# Varying a nanobody against a Halomonas DUF2170 family protein

The target is a DUF2170 family protein from Halomonas, possibly a single domain of it: MTSITSIKNDIAEHVMWNLDLQHDCIRITNDDEIDVYLAHHGHQIIIESLLFESDAVIDSASLNDHILRTHQLLPLSSVGIKNIGGVDYYIAFGALSSTSSSQDIIHEIDVLMSNIPKFVSAYSDHIRVGEPA

The starting nanobody, numbered sequentially along its chain: QVQLQESGGGLVQAGGSLRLSCVASGRLSVFTINVWFRQAPGKERKFVAAIFNDRTDYAESVKGRFTISRDNAKNTVHLQMNSLKPEDTAVYYCHSYNLSTGERYWGKGTQVTVSS

Co-folded model of the target and the binder:
């Protein structure tokens, strides 16, 4: 079982990302200011990034159906909804075994970061952009 | 913290053109929706135009006359205003909304006055 601190130290040797150890996760930020949060829970490492608040969505039922049919078209990353601080967010995430190598963890984060703009673009038609509801 | 500063307002005759700019102090990201609003004296603030990725949206009163654009390299949002009418007279505000953080920022506004 690797600790979150051990994971941070191992990753830091091989990347140019900004790594910030928080209470129960690592905040990882690239040059495009995309944040990925890494957490270690038992046998699993989860990486995730916030896409948009649920309140920004025009018709959540329509978007959710579209997500369920399409999110697997991007490699290694999935889309879900998570309640964070009382607010529901759509998130993009990946999951790895806690036994994954640092190289595998770095690759997963890199793919997630590259997928974020693609997810945002793919679902942008469902986001309220103009006049507030 | 993102600060927004509008420029390019002024006095123009009806039928004329102005180009508004809004410079952001922070990076405009894939998560950012940029919006122009305007407020005439004694009236409520009204939506003018929005841009998000390649998607744009316009109030019906400005369609075909106004064009919103965004220059990510310069962290700048523009509003090209053509065929201006006295009804377009207002303070124009730049607004930025980050979908990922929920953060919203407003500029201080720039006055546009269209004389008849």
């Amino acid at each position: 079982m690797t600790s979150i601190t051990s994971i941070k130290n191992d990753i830091a040797e091989h990347v140019m990302w900004n790594l910030d150890l928080q209470h129960d996760c690592i905040r990882i930020t690239n040059d495009d200011e995309i944040d990925v949060y890494l957490a270690h829970h038992g046998h699993q490492i989860i990486i995730e990034s916030l896409l948009f608040e649920s309140d920004a969505v025009i018709d959540s039922a329509s978007l959710n159906d579209h997500i369920l049919r399409t999110h697997q078209l991007l490699p290694l990353s999935s889309v879900g909804i998570k309640n964070i601080g009382g607010v529901d967010y759509y998130i993009a995430f990946g999951a790895l075994s806690s036994t994954s190598s640092s190289q595998d963890i770095i690759h997963e984060i890199d793919v997630l970061m590259s997928n974020i703009p693609k997810f945002v673009s793919a679902y942008s038609d469902h986001i309220r952009v103009g006049e507030p509801a | 913290q993102v600060q927004l500063q509008e420029s390019g307002g002024g006095l123009v005759q009806a039928g004329g053109s102005l180009r508004l700019s809004c410079v952001a102090s922070g990076r405009l990201s894939v998560f950012t929706i940029n919006v122009w609003f305007r407020q005439a004296p004694g009236k409520e603030r009204k939506f003018v135009a929005a841009i998000f990725n390649d998607r744009t949206d316009y109030a019906e009163s400005v369609k075909g006359r106004f064009t919103i654009s965004r220059d990510n390299a310069k962290n700048t949002v523009h509003l090209q205003m053509n065929s201006l009418k006295p009804e377009d007279t207002a303070v124009y505000y730049c607004h930025s909304y980050n979908l990922s953080t929920g953060e919203r920022y407003w500029g201080k506004g720039t006055q546009v006055t269209v004389s008849s």

All structures and binding outcomes here are predictions drawn from modeled interfaces, not measurements.

## p.Leu28Ile

The binder's Leu28, in CDR1, has no lasting contact with the target. For the p.Leu28Ile variant, predicted binding strength holds steady. Isoleucine finds no partner either, which probably explains the indifference, although framework Phe37 now meets target Pro132. The starting sequence remains the working design.

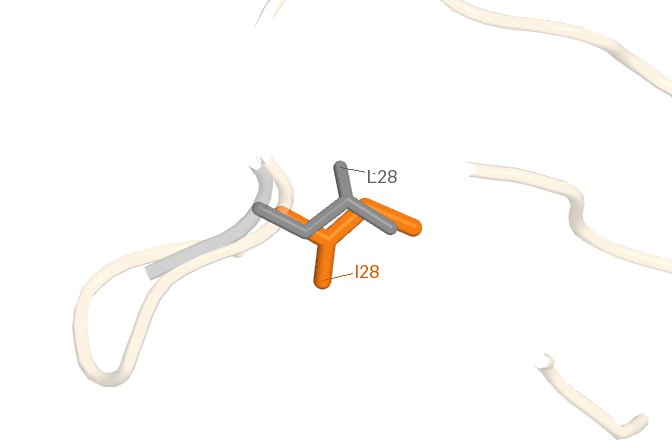
Close-up of p.Leu28Ile, old side chain gray and new orange; target residues, otherwise blue, are too distant to appear. Each close-up shows one of several predicted models, with close polar atoms joined by dashes; the description keeps to bonds found in a majority of the models.

## p.Arg55Tyr/p.Thr101Trp

Arg55 in CDR2 hydrogen-bonds to the target backbone at Ser124 and Ile127 and lies against Asp125 and Val129. Thr101 in CDR3 grazes target Glu53 and Tyr89. The double substitution sharply reduces predicted affinity and is dropped. No reliable binding arrangement emerges; either bulky ring might be responsible.

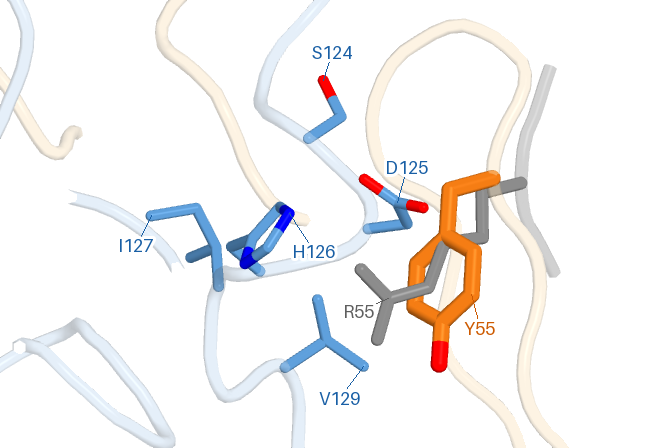
p.Arg55Tyr beside target Ser124, Asp125, Ile127 and Val129.

## p.Phe31His/p.Asp57Asn

Phe31 in CDR1 rests on target Leu51, Ile116 and Val120, while Asp57 in CDR2 brushes Gly130. This pair is likely an improvement, and becomes the working design.

His31 keeps the Leu51 contact and hydrogen-bonds to the backbone of target Leu50, a bond that binder Ser100 gives up. Asn57 lies against target Val129 and bonds to its backbone, and binder Asn53 reaches Ser121. Both new side chains can donate hydrogen bonds, which plausibly suits exposed backbone, but their contributions cannot be separated.

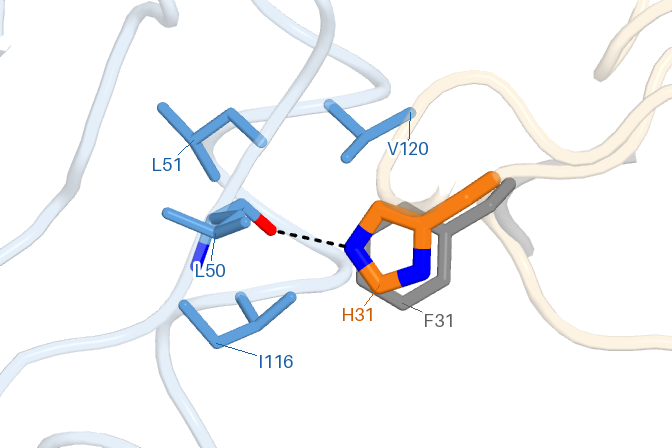
p.Phe31His with target Leu50, Leu51, Ile116 and Val120.

## p.Ala50Val/p.Arg104Lys

Ala50 in CDR2 sits against target Val129, and Arg104 in CDR3 skims Pro132 and Ala133. For this variant, modeled binding weakens, so it is set aside. Val50 still meets Val129, and Lys104 contacts Pro132 and bonds to the Ala133 backbone. However, binder Asn57 loses its hydrogen bond to Val129, perhaps because the larger valine crowds that spot.

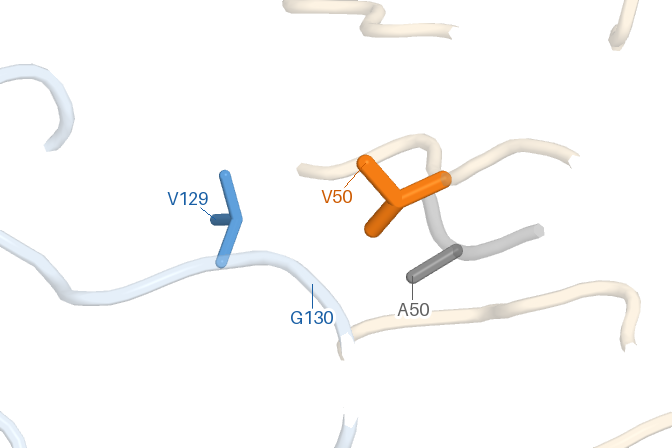
p.Ala50Val near target Val129 and Gly130.

## p.His31Tyr/p.Ala50Met/p.Leu99Ile

The binder's His31 engages target Leu50 and Leu51, and Ala50 touches Val129. Leu99 in CDR3 leans on target Phe52 and pairs backbone to backbone with Glu53. The triple substitution greatly lowers predicted affinity and is discarded.

Tyr31 adds contacts with Ile116 and Val120, but Met50 hardly reaches Val129, Ile99 loses the backbone pairing, and the binder shifts, trading several other contacts. Bulk at position 50 or branching near the backbone at 99 could be the cause.

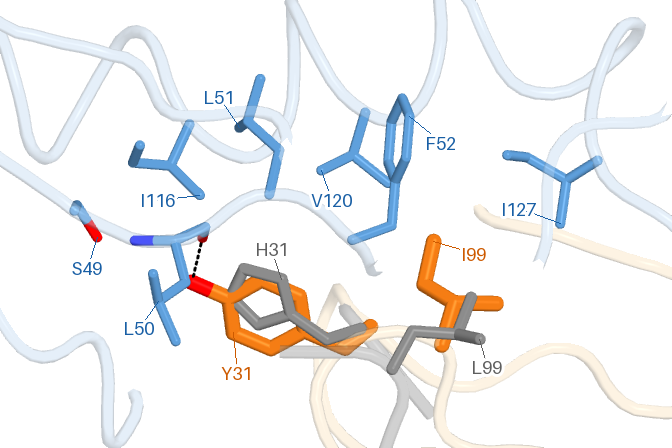
p.His31Tyr and p.Leu99Ile with target Leu50, Leu51, Phe52, Ile116 and Val120.

## p.Val30Ile/p.Asp54Glu/p.Tyr97Ser

Val30 in CDR1 touches target Pro117, Asp54 in CDR2 grazes Ser124, and Tyr97 in CDR3 hydrogen-bonds to Glu53. The combination is likely a wash, and the working design stays. Ile30 extends to Ile116 and Val120, and binder Leu99 picks up Ala56, while Glu54 and Ser97 make no stable contact. Gains and losses may cancel.

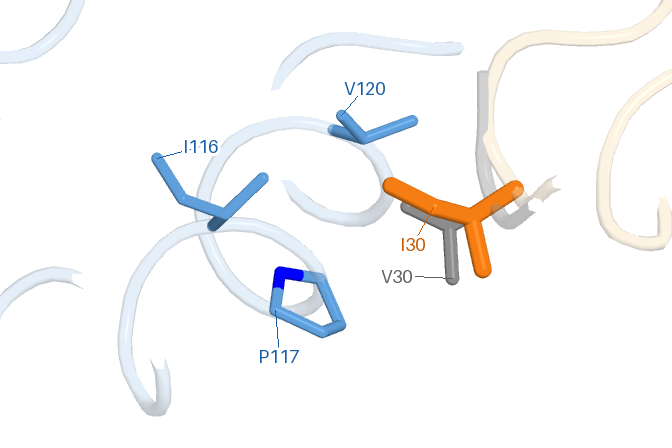
p.Val30Ile against target Ile116, Pro117 and Val120.

## p.Phe52Arg

The binder's Phe52, in CDR2, nestles among target Val120, Ser124, Ile127 and Val129. For p.Phe52Arg, predicted binding strength falls steeply, and phenylalanine stays. The model finds no convincing complex, probably because this largely hydrophobic patch suits a nonpolar ring and offers little to a buried charge.

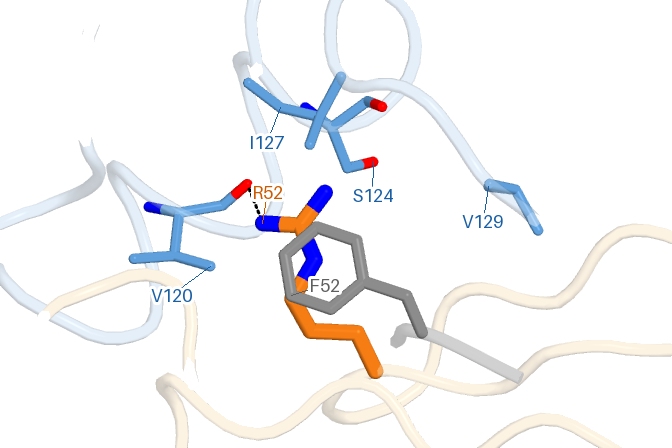
p.Phe52Arg among target Val120, Ser124, Ile127 and Val129.

## p.Ser100Trp

Ser100 in CDR3 lies against target Leu50. The p.Ser100Trp substitution severely reduces computed affinity and is not kept. No dependable arrangement is found, suggesting that the site has too little room for an indole ring.

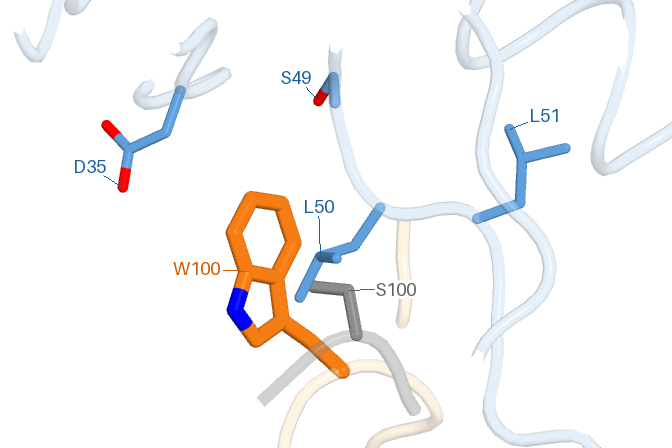
p.Ser100Trp near target Asp35, Ser49, Leu50 and Leu51.

## p.Ser100Met

The same serine, next to target Leu50, now becomes methionine. This is likely a major setback, and serine stays. Met100 still touches Leu50, so the contacts do not explain the drop. Alongside tryptophan, it suggests a size limit that flexibility cannot overcome.

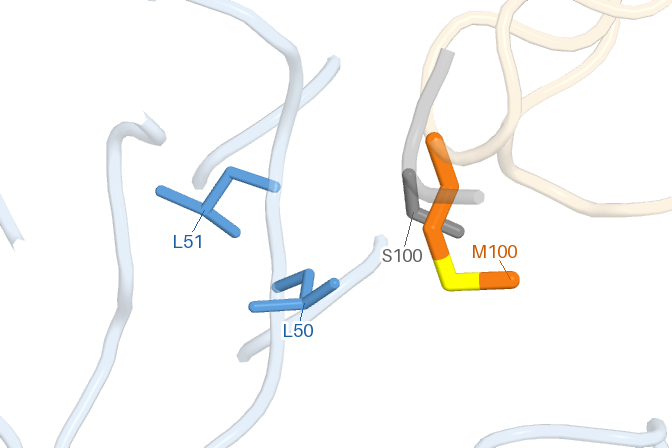
p.Ser100Met beside target Leu50 and Leu51.

## p.Arg55Lys

Binder Arg55 bonds to the target backbone at Ser124 and Ile127 and touches Asp125 and Val129. For p.Arg55Lys, predicted binding is about as strong as before, and arginine is retained. Lysine loses the backbone bonds but forms a salt bridge with Asp125. Either the bridge compensates or those bonds contribute little.

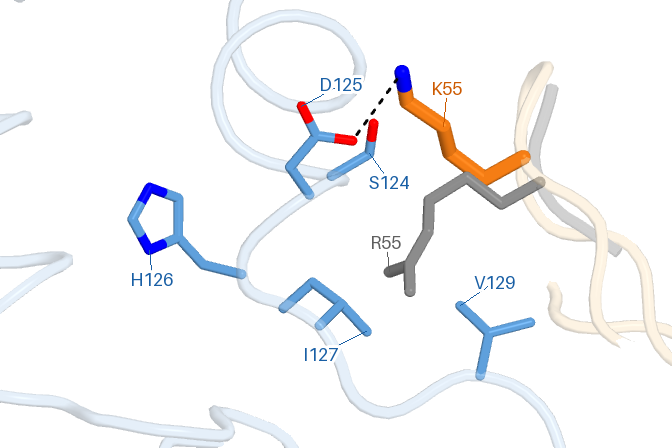
p.Arg55Lys with target Ser124, Asp125, Ile127 and Val129.

## p.Arg27Leu/p.Ile51Pro/p.Asn57Asp

Arg27 in CDR1 bonds to the backbone of target Asp31 and lies along Asp32 and Glu33. In CDR2, Ile51 skims target Val129 and Asn57 bonds to its backbone. These substitutions together strongly reduce predicted affinity and are dropped.

No credible complex results. Leucine removes a positive charge from an acidic patch, proline may distort the binder's strand, and aspartate cannot donate asparagine's hydrogen bond. Any of these could contribute.

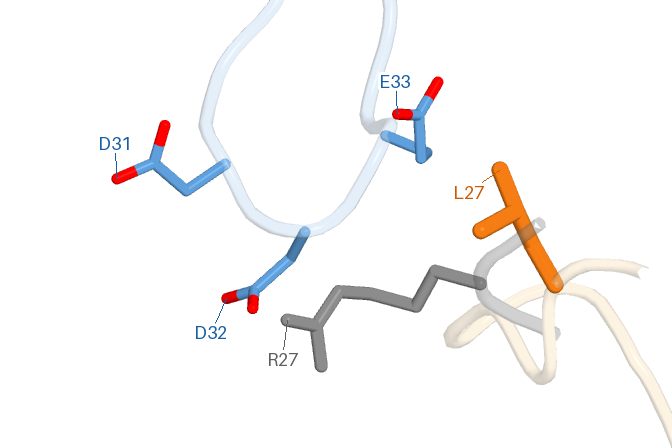
p.Arg27Leu beside target Asp31, Asp32 and Glu33.

## p.Gly102Arg

Gly102 in CDR3 has no persistent target contact. The p.Gly102Arg mutation is likely an improvement and joins the working design. Arginine forms a salt bridge with target Glu53 and lies against Val87 and Tyr89. Its length and charge appear to recruit surface that glycine leaves unused.

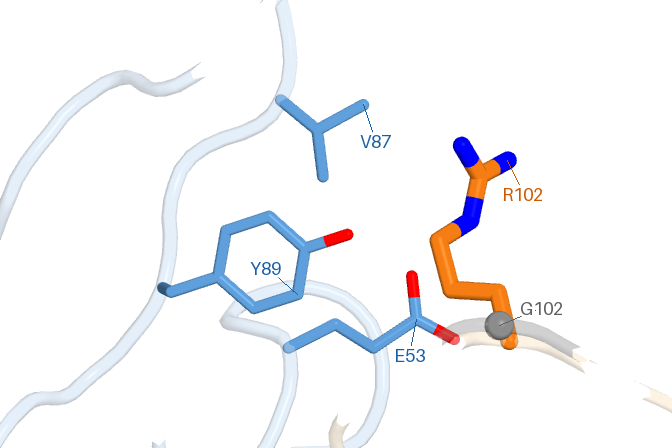
p.Gly102Arg with target Glu53, Val87 and Tyr89.

## p.Ile51Leu/p.Asp54Tyr/p.Ser100Ala

The binder's Ile51 brushes target Val129, Asp54 has no stable partner, and Ser100 touches Leu50. For this variant, predicted binding strengthens, and all three mutations carry forward.

Tyr54 rests on target Ser124 and Asp125 and hydrogen-bonds to the latter. Binder Leu51 and Ala100 keep their predecessors' contacts, and Leu99 gains target Ala56. Replacing an acid near Asp125 with a hydrogen-bonding ring is a plausible source of the gain, though it is not tested alone.

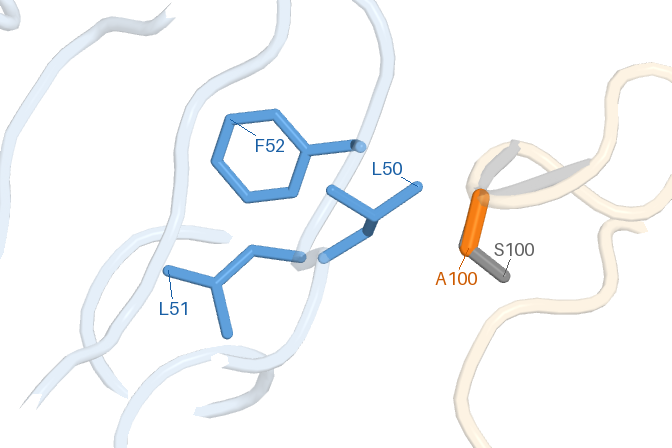
p.Ser100Ala beside target Leu50, Leu51 and Phe52.

## p.Val30Ile/p.Arg55Met/p.His95Tyr

Binder Val30 touches target Pro117, and His95 in CDR3 grazes Pro132. Arg55 retains its backbone bonds and now also forms a salt bridge with Asp125. The triple substitution is neutral for predicted affinity, leaving the working design unchanged.

Ile30 adds Val120, Tyr95 settles on Pro132, and Met55 touches Ser124 and Asp125 without polar bonds. Binder Tyr54 trades Asp125 for Ser121. Added packing may offset the lost bonds, and a charge at position 55 seems dispensable here.

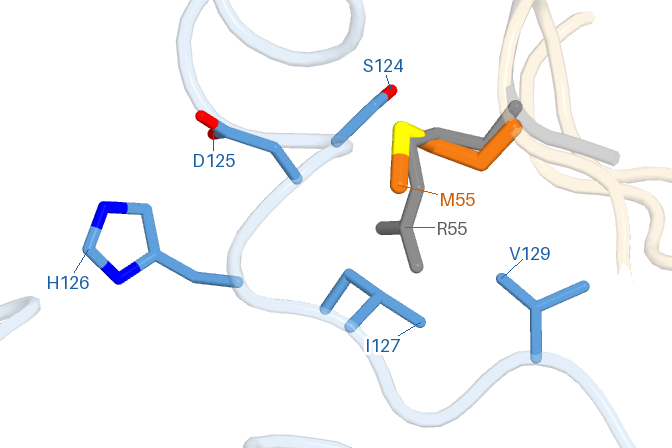
p.Arg55Met with target Ser124, Asp125, Ile127 and Val129.

## p.Phe52Thr/p.Arg55Tyr/p.Arg102Leu

The binder's Phe52 covers target Val120, Ser124, Ile127 and Val129, with Arg55 bonded alongside, while Arg102 pairs with Glu53. This combination is likely a severe setback and is discarded. The model yields no trustworthy complex. Threonine may underfill the hydrophobic patch, tyrosine may fit poorly at 55, and leucine cannot form a salt bridge; their shares are unknown.

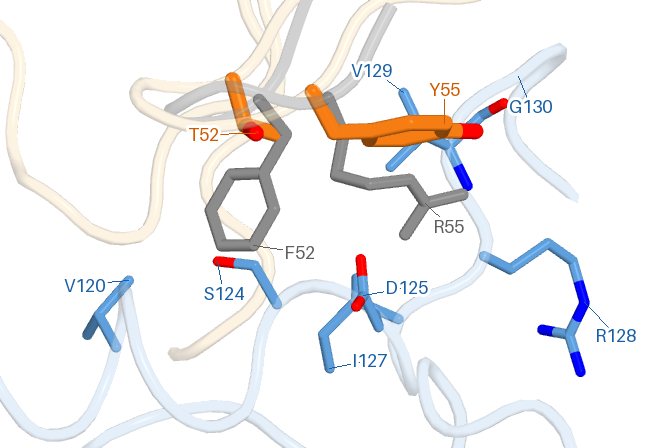
p.Arg55Tyr and p.Phe52Thr, laid onto the earlier design's pose, near target Val120, Ser124, Asp125, Ile127 and Val129.

## p.Arg102Gly

Binder Arg102 forms a salt bridge with target Glu53 and touches Val87. For p.Arg102Gly, modeled binding weakens, so arginine stays. Glycine loses both partners, while binder Arg27 loses its bond to Asp31 and Leu99 its contact with Ala56. The reversal supports a contribution from arginine itself.

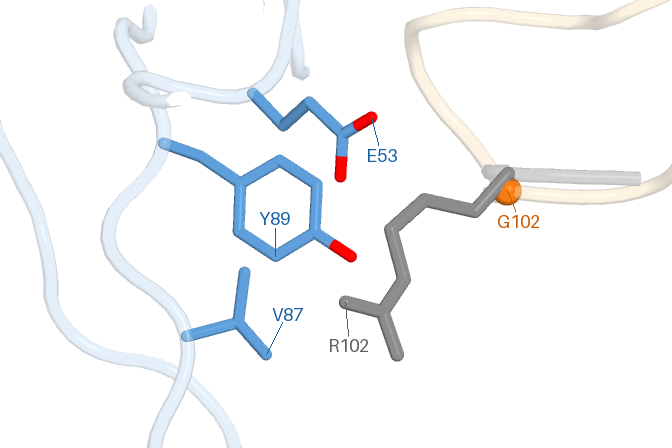
p.Arg102Gly near target Glu53, Val87 and Tyr89.

## The final design

The best design carries p.Phe31His/p.Ile51Leu/p.Asp54Tyr/p.Asp57Asn/p.Ser100Ala/p.Gly102Arg. It is predicted to bind far better than the start, with a confidently modeled interface.

Final sequence: QVQLQESGGGLVQAGGSLRLSCVASGRLSVHTINVWFRQAPGKERKFVAALFNYRTNYAESVKGRFTISRDNAKNTVHLQMNSLKPEDTAVYYCHSYNLATRERYWGKGTQVTVSS

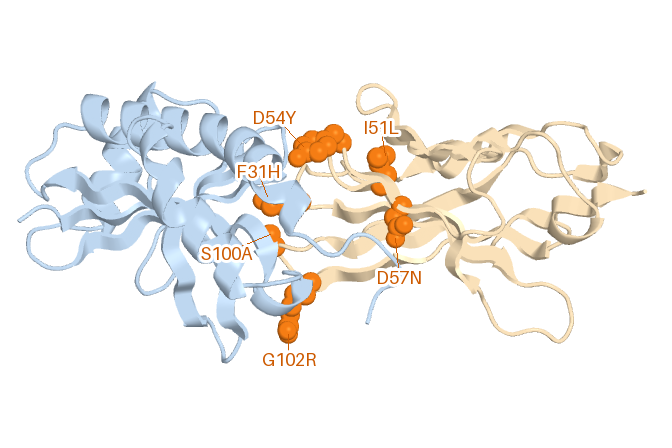
The whole final complex, target pale blue and binder pale orange, with side chains that differ from the start as orange spheres.

## What this target wants

The predictions favor a hydrophobic ring at binder position 52, covering target Val120, Ile127 and Val129, and arginine at 102, pairing with target Glu53. Single mutations support both. They also favor a small residue, serine or alanine, at 100 beside target Leu50.

Evidence from combined mutations favors hydrogen-bond donors around this core: His31 toward the target's Leu50 backbone, Asn57 toward its Val129 backbone, and Tyr54 toward Asp125. Arg27 by the acidic Asp31–Glu33 stretch, a small Ala50, and Leu99 with its backbone pairing also seem worth preserving. Position 55 accepts long, flexible side chains: arginine, lysine or, in combination, methionine.

The predictions argue against arginine at 52, bulk at 100 and glycine at 102. Tyrosine at 55, proline at 51, tryptophan at 101 and larger residues at 50 are suspect, though each appears only alongside other mutations.